Antibody variants against a thiamine-binding protein domain

The target is a thiamine-binding protein domain-containing protein from saccharomyceta, possibly a single domain of it: MVCTLPCLADVCVIPIGTGSASVSDEVTLVTRLAQQSPLHTVLHSAGTTIEGPWNEVMELIGQFHEALHKSGVVRIQSDIRVGTRTDKSQSPEDKVNIVKKKLAQAQNE

The starting antibody Fv, with VH and VL each numbered sequentially: VH: EVQLVQSGAEVKKPGSSVKVSCKASGGTLNNDAVSWVRQAPGQGLEWMGGIVFIFAVTNYAQKFQGRVTITADESTSTAYMELSSLRSEDTAVYYCARGDTQPNAFASWGQGTLVTVSS VL: NFMLTQPHSVSESPGKTVTISCTRSSGEGVLYFVYWYQQRPGSAPTTVIYRNDKRLSGVPDRFSGSIDSSSNSASLTISGLKTEDEADYYCQSSIFGLKSRVFGGGTKLTVL

All structures and binding outcomes described here come from computation, and none has been measured.

How does the variant with VH Q102->L and VL V30->Y bind compared with the running best, which is the starting design? It is predicted to bind more weakly. VH Q102, in CDR-H3, hydrogen bonds to the backbone of target T41, and VL V30, in CDR-L1, rests against target T4. A leucine side chain cannot make that bond, and tyrosine needs much more room than valine. Either could be responsible, and the variant cannot be placed reliably on the target. Neither substitution is kept.

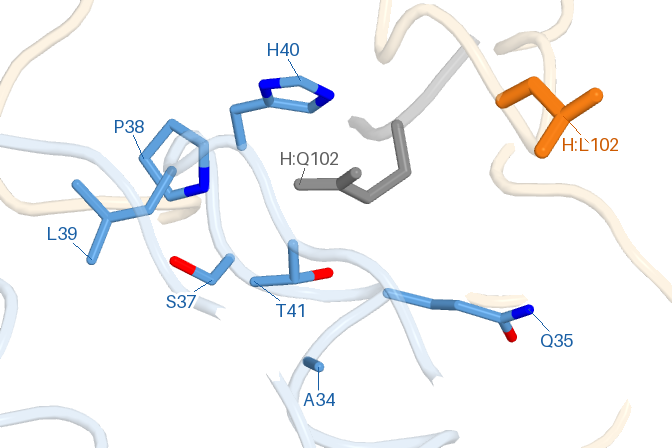
VH Q102->L near target H40 and T41, overlaid on the earlier pose, with the old side chain gray, the new one orange and target residues blue. In every panel, a dashed line is a polar contact in that particular model; the discussion ignores those that don't recur across predictions.

How does VH T101->S stack up against the running best? It falls behind in predicted binding and is dropped. VH T101, in CDR-H3, only grazes target Q35, Q36, S37 and P38. Serine keeps the hydroxyl but lacks the methyl group, which may help shape the loop. With no dependable structure for the variant, these faint contacts do not explain the loss.

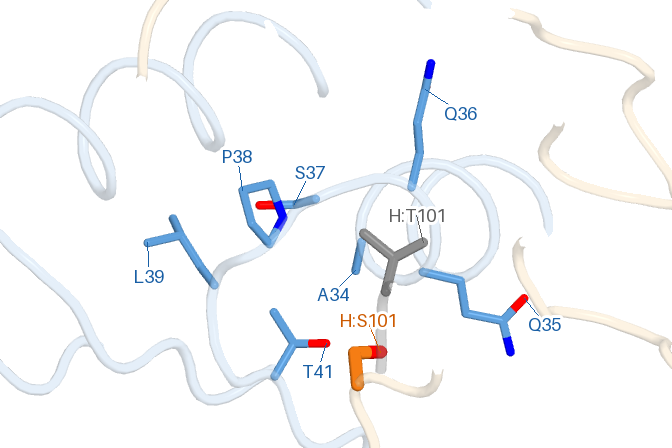
VH T101->S, overlaid on the earlier pose beside target Q35, Q36, S37 and P38.

How do VH I54->Y and VL Y32->T change affinity? They are expected to lower it. VH I54, in CDR-H2, lies against target R32. VL Y32, in CDR-L1, covers target P6, G52 and P53 and hydrogen bonds to target E51. Prolines and glycine offer a good seat for a flat ring, one that threonine is probably too small to fill. The new contacts are uncertain, however, and the added bulk at VH 54 could also matter. The starting design stays.

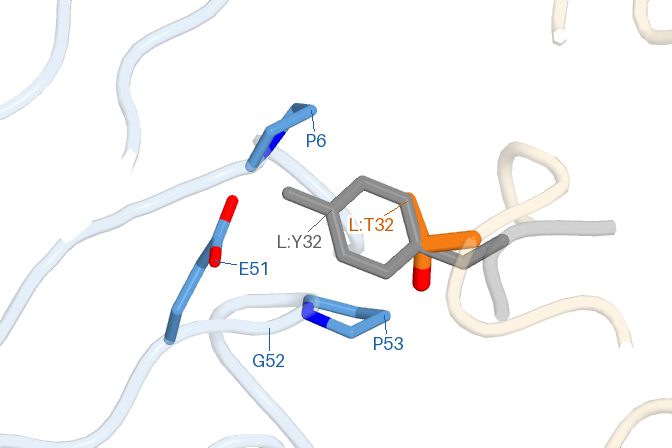
VL Y32->T with target P6, E51, G52 and P53.

Would VH Q102->T with VL R51->M tighten or loosen the grip on the target? Loosen it, according to the prediction. VL R51, in CDR-L2, both touches and hydrogen bonds to target H40. Methionine is long and flexible but lacks arginine's charge and hydrogen bond donors, while threonine at VH 102 may be too short to reach target T41. Both polar links are at risk, though no clear binding geometry emerges to confirm this. The pair is set aside.

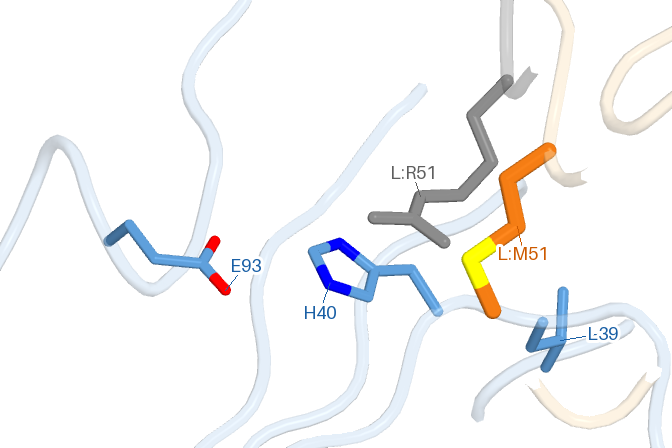
VL R51->M with target L39, H40 and E93.

How does the VH F55->L variant bind compared with the running best? Its modelled binding is weaker, so phenylalanine stays. VH F55, in CDR-H2, sits against L29 and R32 on a target helix, whereas the leucine's placement is unresolved. Since both side chains are hydrophobic, the result suggests that the ring's breadth matters, perhaps as a surface for the long arginine side chain to lie along.

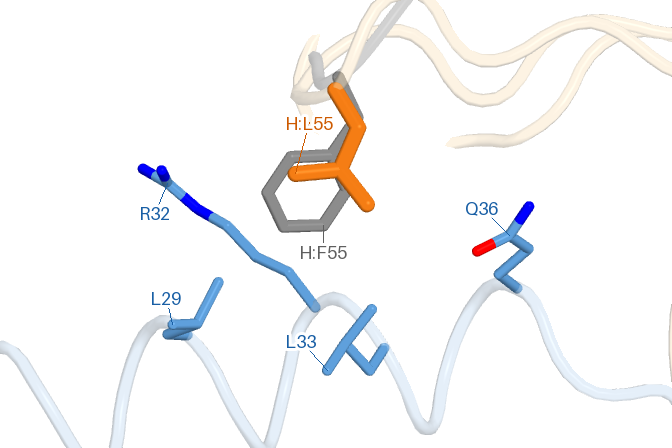
VH F55->L, overlaid on the earlier pose near target L29, R32, L33 and Q36.

Where does the variant with VH N31->T and VL R51->T stand against the running best? Behind it on computed binding. VH N31, in CDR-H1, only brushes target Q35, so the more visible sacrifice is the reach of VL R51 to target H40, which a short threonine is unlikely to match. That remains an inference, because the substitutions come together and the complex is poorly defined. Neither is carried forward.

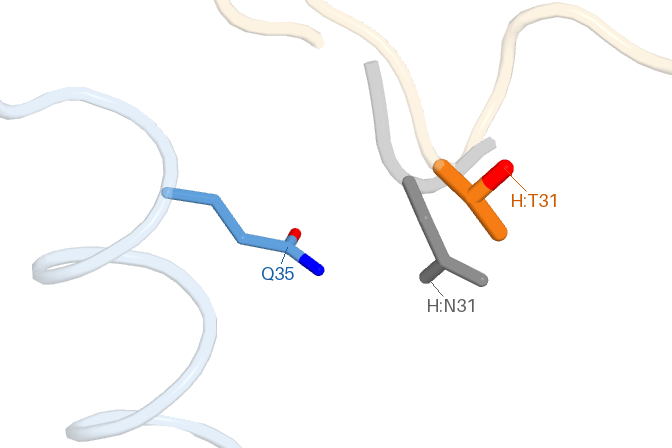
VH N31->T, overlaid on the earlier pose beside target Q35.

What does VL F96->L do to affinity? It lowers the predicted affinity and is discarded. VL F96, in CDR-L3, presses against target P38, L39 and E56. The variant has no trustworthy placement, but leucine plausibly covers less of this largely nonpolar patch than an aromatic ring does.

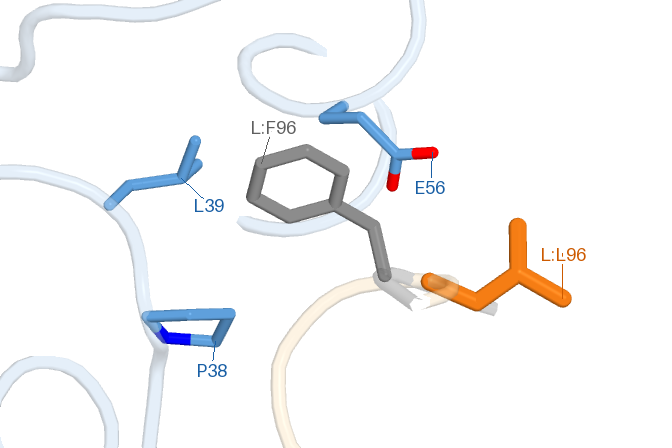
VL F96->L, overlaid on the earlier pose near target P38, L39 and E56.

Would VH Q102->L on its own tighten or loosen the grip? It is predicted to loosen it, so glutamine remains. This isolates one half of the first variant and shows that the leucine is costly even without VL V30->Y. Its contacts cannot be read with confidence, but the likely cause is the loss of the amide that bonds to the backbone of target T41. An exposed backbone group generally prefers a polar partner.

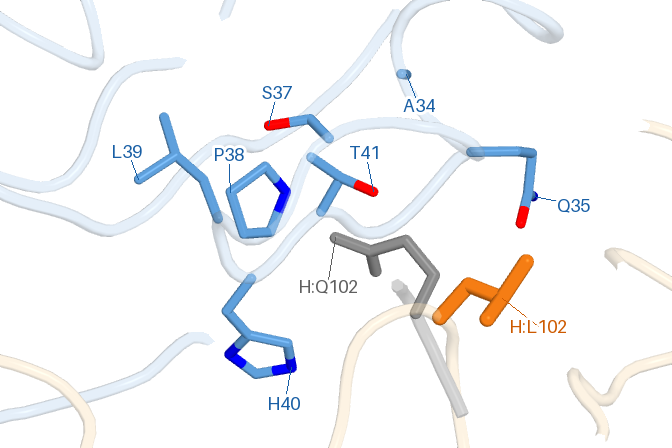
VH Q102->L with target P38, L39, H40 and T41.

How does the variant with VH T101->Y and VL Y32->S bind relative to the running best? More weakly, in the model. A large ring replaces a threonine that skims target Q35 to P38, while a small serine replaces the ring lying over target P6, G52 and P53. Crowding at one site and a gap at the other are both plausible, and there is no settled structure to tell them apart. Both substitutions are dropped.

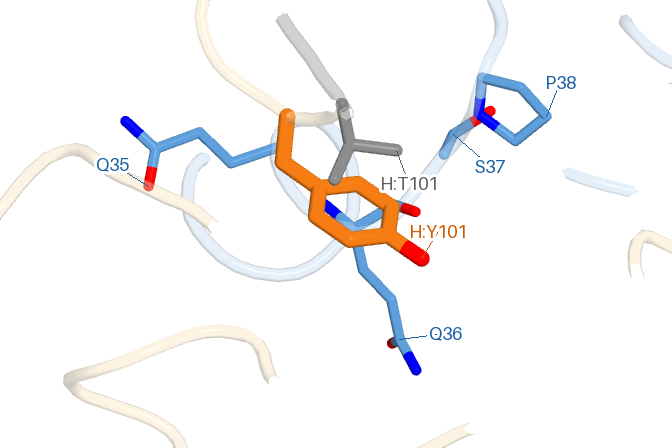
VH T101->Y, overlaid on the earlier pose beside target Q35, Q36, S37 and P38.

How does VL F96->K measure up to the running best? It trails in predicted binding and is not kept. Lysine could in principle pair with target E56, but no reliable arrangement shows it doing so, and the ring's contact with target P38 and L39 is given up. Together with the leucine result, this suggests that the site values a broad nonpolar face over a complementary charge.

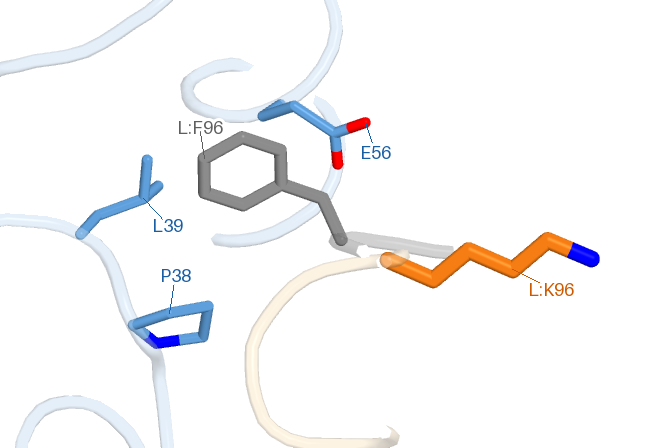
VL F96->K, overlaid on the earlier pose near target P38, L39 and E56.

How do VL V30->L and VL Y32->V alter affinity? The computed affinity falls, leaving the running best unchanged. Leucine is a modest enlargement of the valine beside target T4. Valine at VL 32 is a bigger departure, with neither a ring for the target prolines nor a hydroxyl for target E51. It is the likelier cause, although the variant's contacts are undetermined.

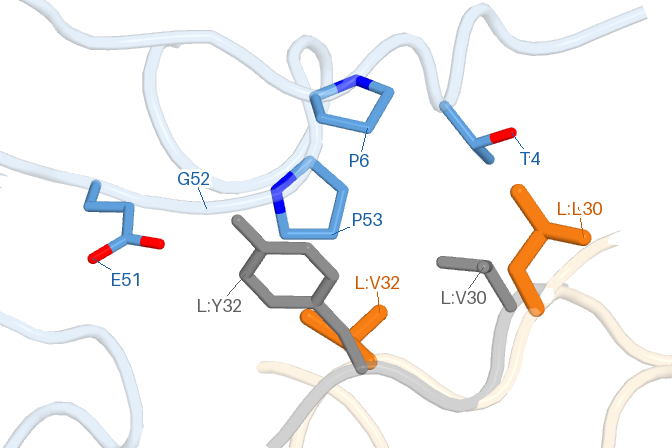
VL Y32->V and VL V30->L, overlaid on the earlier pose near target T4, P6, E51, G52 and P53.

Would VL V30->T with VL Y32->Q strengthen or weaken the hold on the target? The prediction is a weaker hold, again without a well-defined complex, so the starting design stands. Threonine keeps valine's shape beside target T4 but adds polarity. Glutamine could hydrogen bond to target E51 but offers little to cover target P6 and P53. The losses with threonine, serine, valine and glutamine at VL 32 all point to a need for the ring, though each comes with a second substitution.

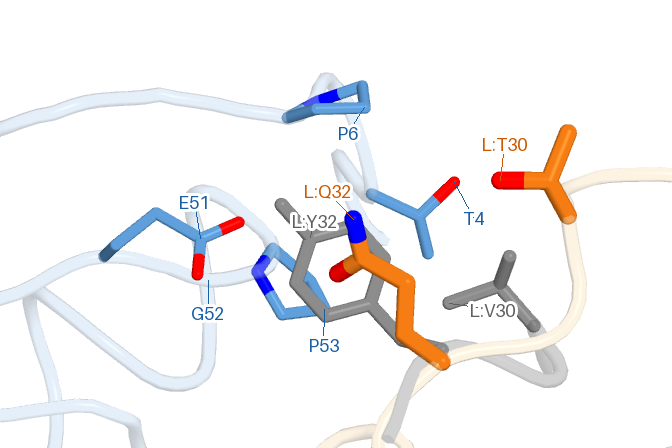
VL Y32->Q and VL V30->T with target T4, P6, E51, G52 and P53.

How does the variant with VL S94->T and VL G97->K bind compared with the running best? It is predicted to bind far more tightly. The local contacts in CDR-L3 do not explain this: VL S94 rests on target P38 where the threonine only grazes it, and both glycine and lysine at VL 97 scarcely reach target E56. Lysine may be attracted to that glutamate from a distance, or the pair may stiffen the loop. Elsewhere, VL D53 and VL K54 gain hydrogen bonds to target S89 and S91 respectively, although VL D53 also comes near the like charge of target D94. Neither substitution can be credited alone, and both enter the new running best.

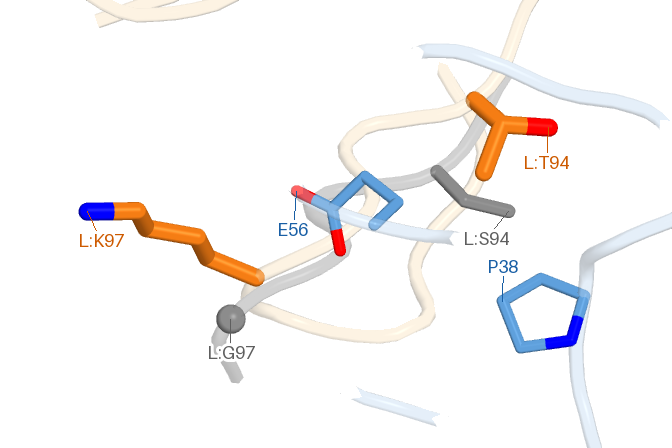
VL S94->T and VL G97->K with target P38 and E56.

How does the variant with VL V30->S and VL F33->Y stack up against this running best? It is far behind in modelled binding. VL V30 here touches target T4 and P53, and serine keeps only T4. VL F33, in CDR-L1, lies against target L39, H40, E51 and G52. Tyrosine still rests on L39 and H40 and adds hydrogen bonds to the target backbone at H40 and E51, but gives up the other packing. The bonds from VL R51 to target H40 and from VL K54 to target S91 also disappear, as does the contact of VH F55 with target Q36. Accommodating the hydroxyl may shift the interface, though the serine could share the blame. Neither is retained.

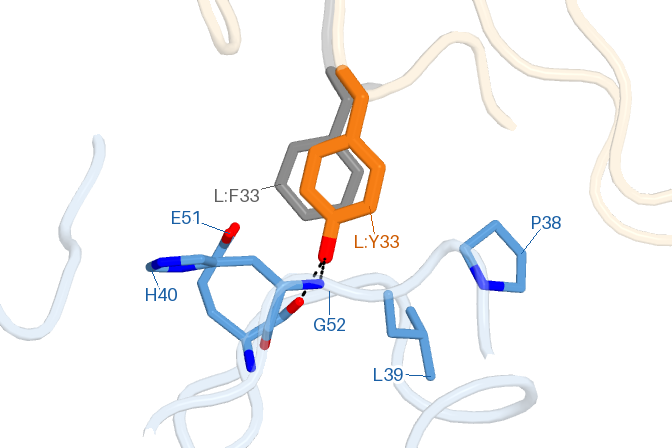
VL F33->Y with target L39, H40, E51 and G52.

How do VH G99->R and VH P103->L change affinity? They raise the predicted affinity, and both join the running best. Neither original CDR-H3 residue makes lasting contact with the target. Arginine now reaches the backbone of target Q35 with a hydrogen bond, a natural role for a long donor, while leucine lightly touches target H40. VH V52 gains contact with target Q35, VH F55 trades target Q35 and Q36 for T28 and T31 along the helix, and VL Y32 loses its packing against target E51. The new bond is an appealing explanation, but replacing a glycine and a proline could also reshape the loop.

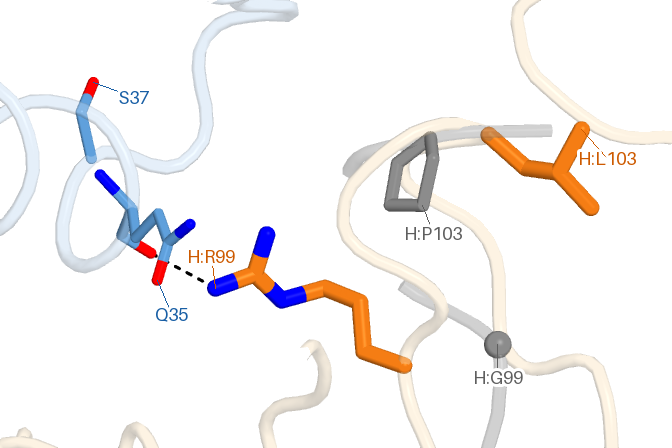
VH P103->L and VH G99->R with target Q35 and S37.

Would VL F33->T tighten or loosen the grip? It is predicted to tighten it, and threonine is carried forward. The ring's contacts with target L39, H40, E51 and G52 vanish, and threonine makes no consistent ones of its own, so the benefit appears indirect. VL F96 gains contact with E59 and L60 on a target helix, while it and VL V30 both leave target P53. A smaller residue at VL 33 may let the light chain settle more favorably, which would also fit the poor showing of the variant with the larger tyrosine.

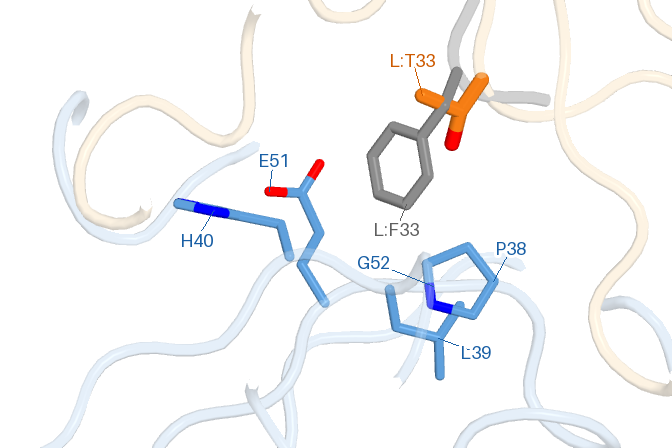
VL F33->T with target L39, H40, E51 and G52.

The best design overall carries VH G99->R, VH P103->L, VL F33->T, VL S94->T and VL G97->K, and its predicted binding is far better than that of the start: VH: EVQLVQSGAEVKKPGSSVKVSCKASGGTLNNDAVSWVRQAPGQGLEWMGGIVFIFAVTNYAQKFQGRVTITADESTSTAYMELSSLRSEDTAVYYCARRDTQLNAFASWGQGTLVTVSS VL: NFMLTQPHSVSESPGKTVTISCTRSSGEGVLYTVYWYQQRPGSAPTTVIYRNDKRLSGVPDRFSGSIDSSSNSASLTISGLKTEDEADYYCQSTIFKLKSRVFGGGTKLTVL

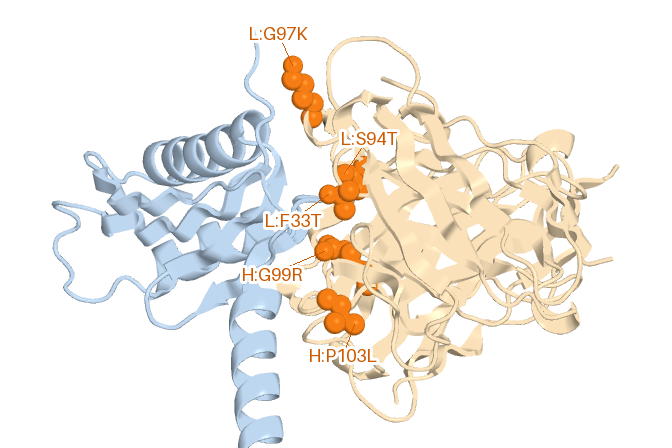
The whole final complex, with the target pale blue, the binder pale orange and the side chains that differ from the start as orange spheres.

Against this target, the predictions favor aromatic rings at VH 55, on target T28 and R32; at VL 32, over target P6, G52 and P53; and at VL 96, among target P38, L39, E56, E59 and L60. Around these they favor polar side chains that meet the target's backbone or charges. In the final model, VH R99, N59 and N104 bond to the backbone of target Q35, Q36 and P38 respectively, and VL R51 lies on target H40 while forming salt bridges with target E51 and E93.

The predictions also prefer threonine at VH 101 and VL 33, glutamine at VH 102, and the pairs VL T94 with K97 and VH R99 with L103. They argue against exchanging the anchoring rings for nonaromatic side chains, removing the polar reach of VH Q102 or VL R51, and keeping a bulky ring at VL 33 merely because it touches the target.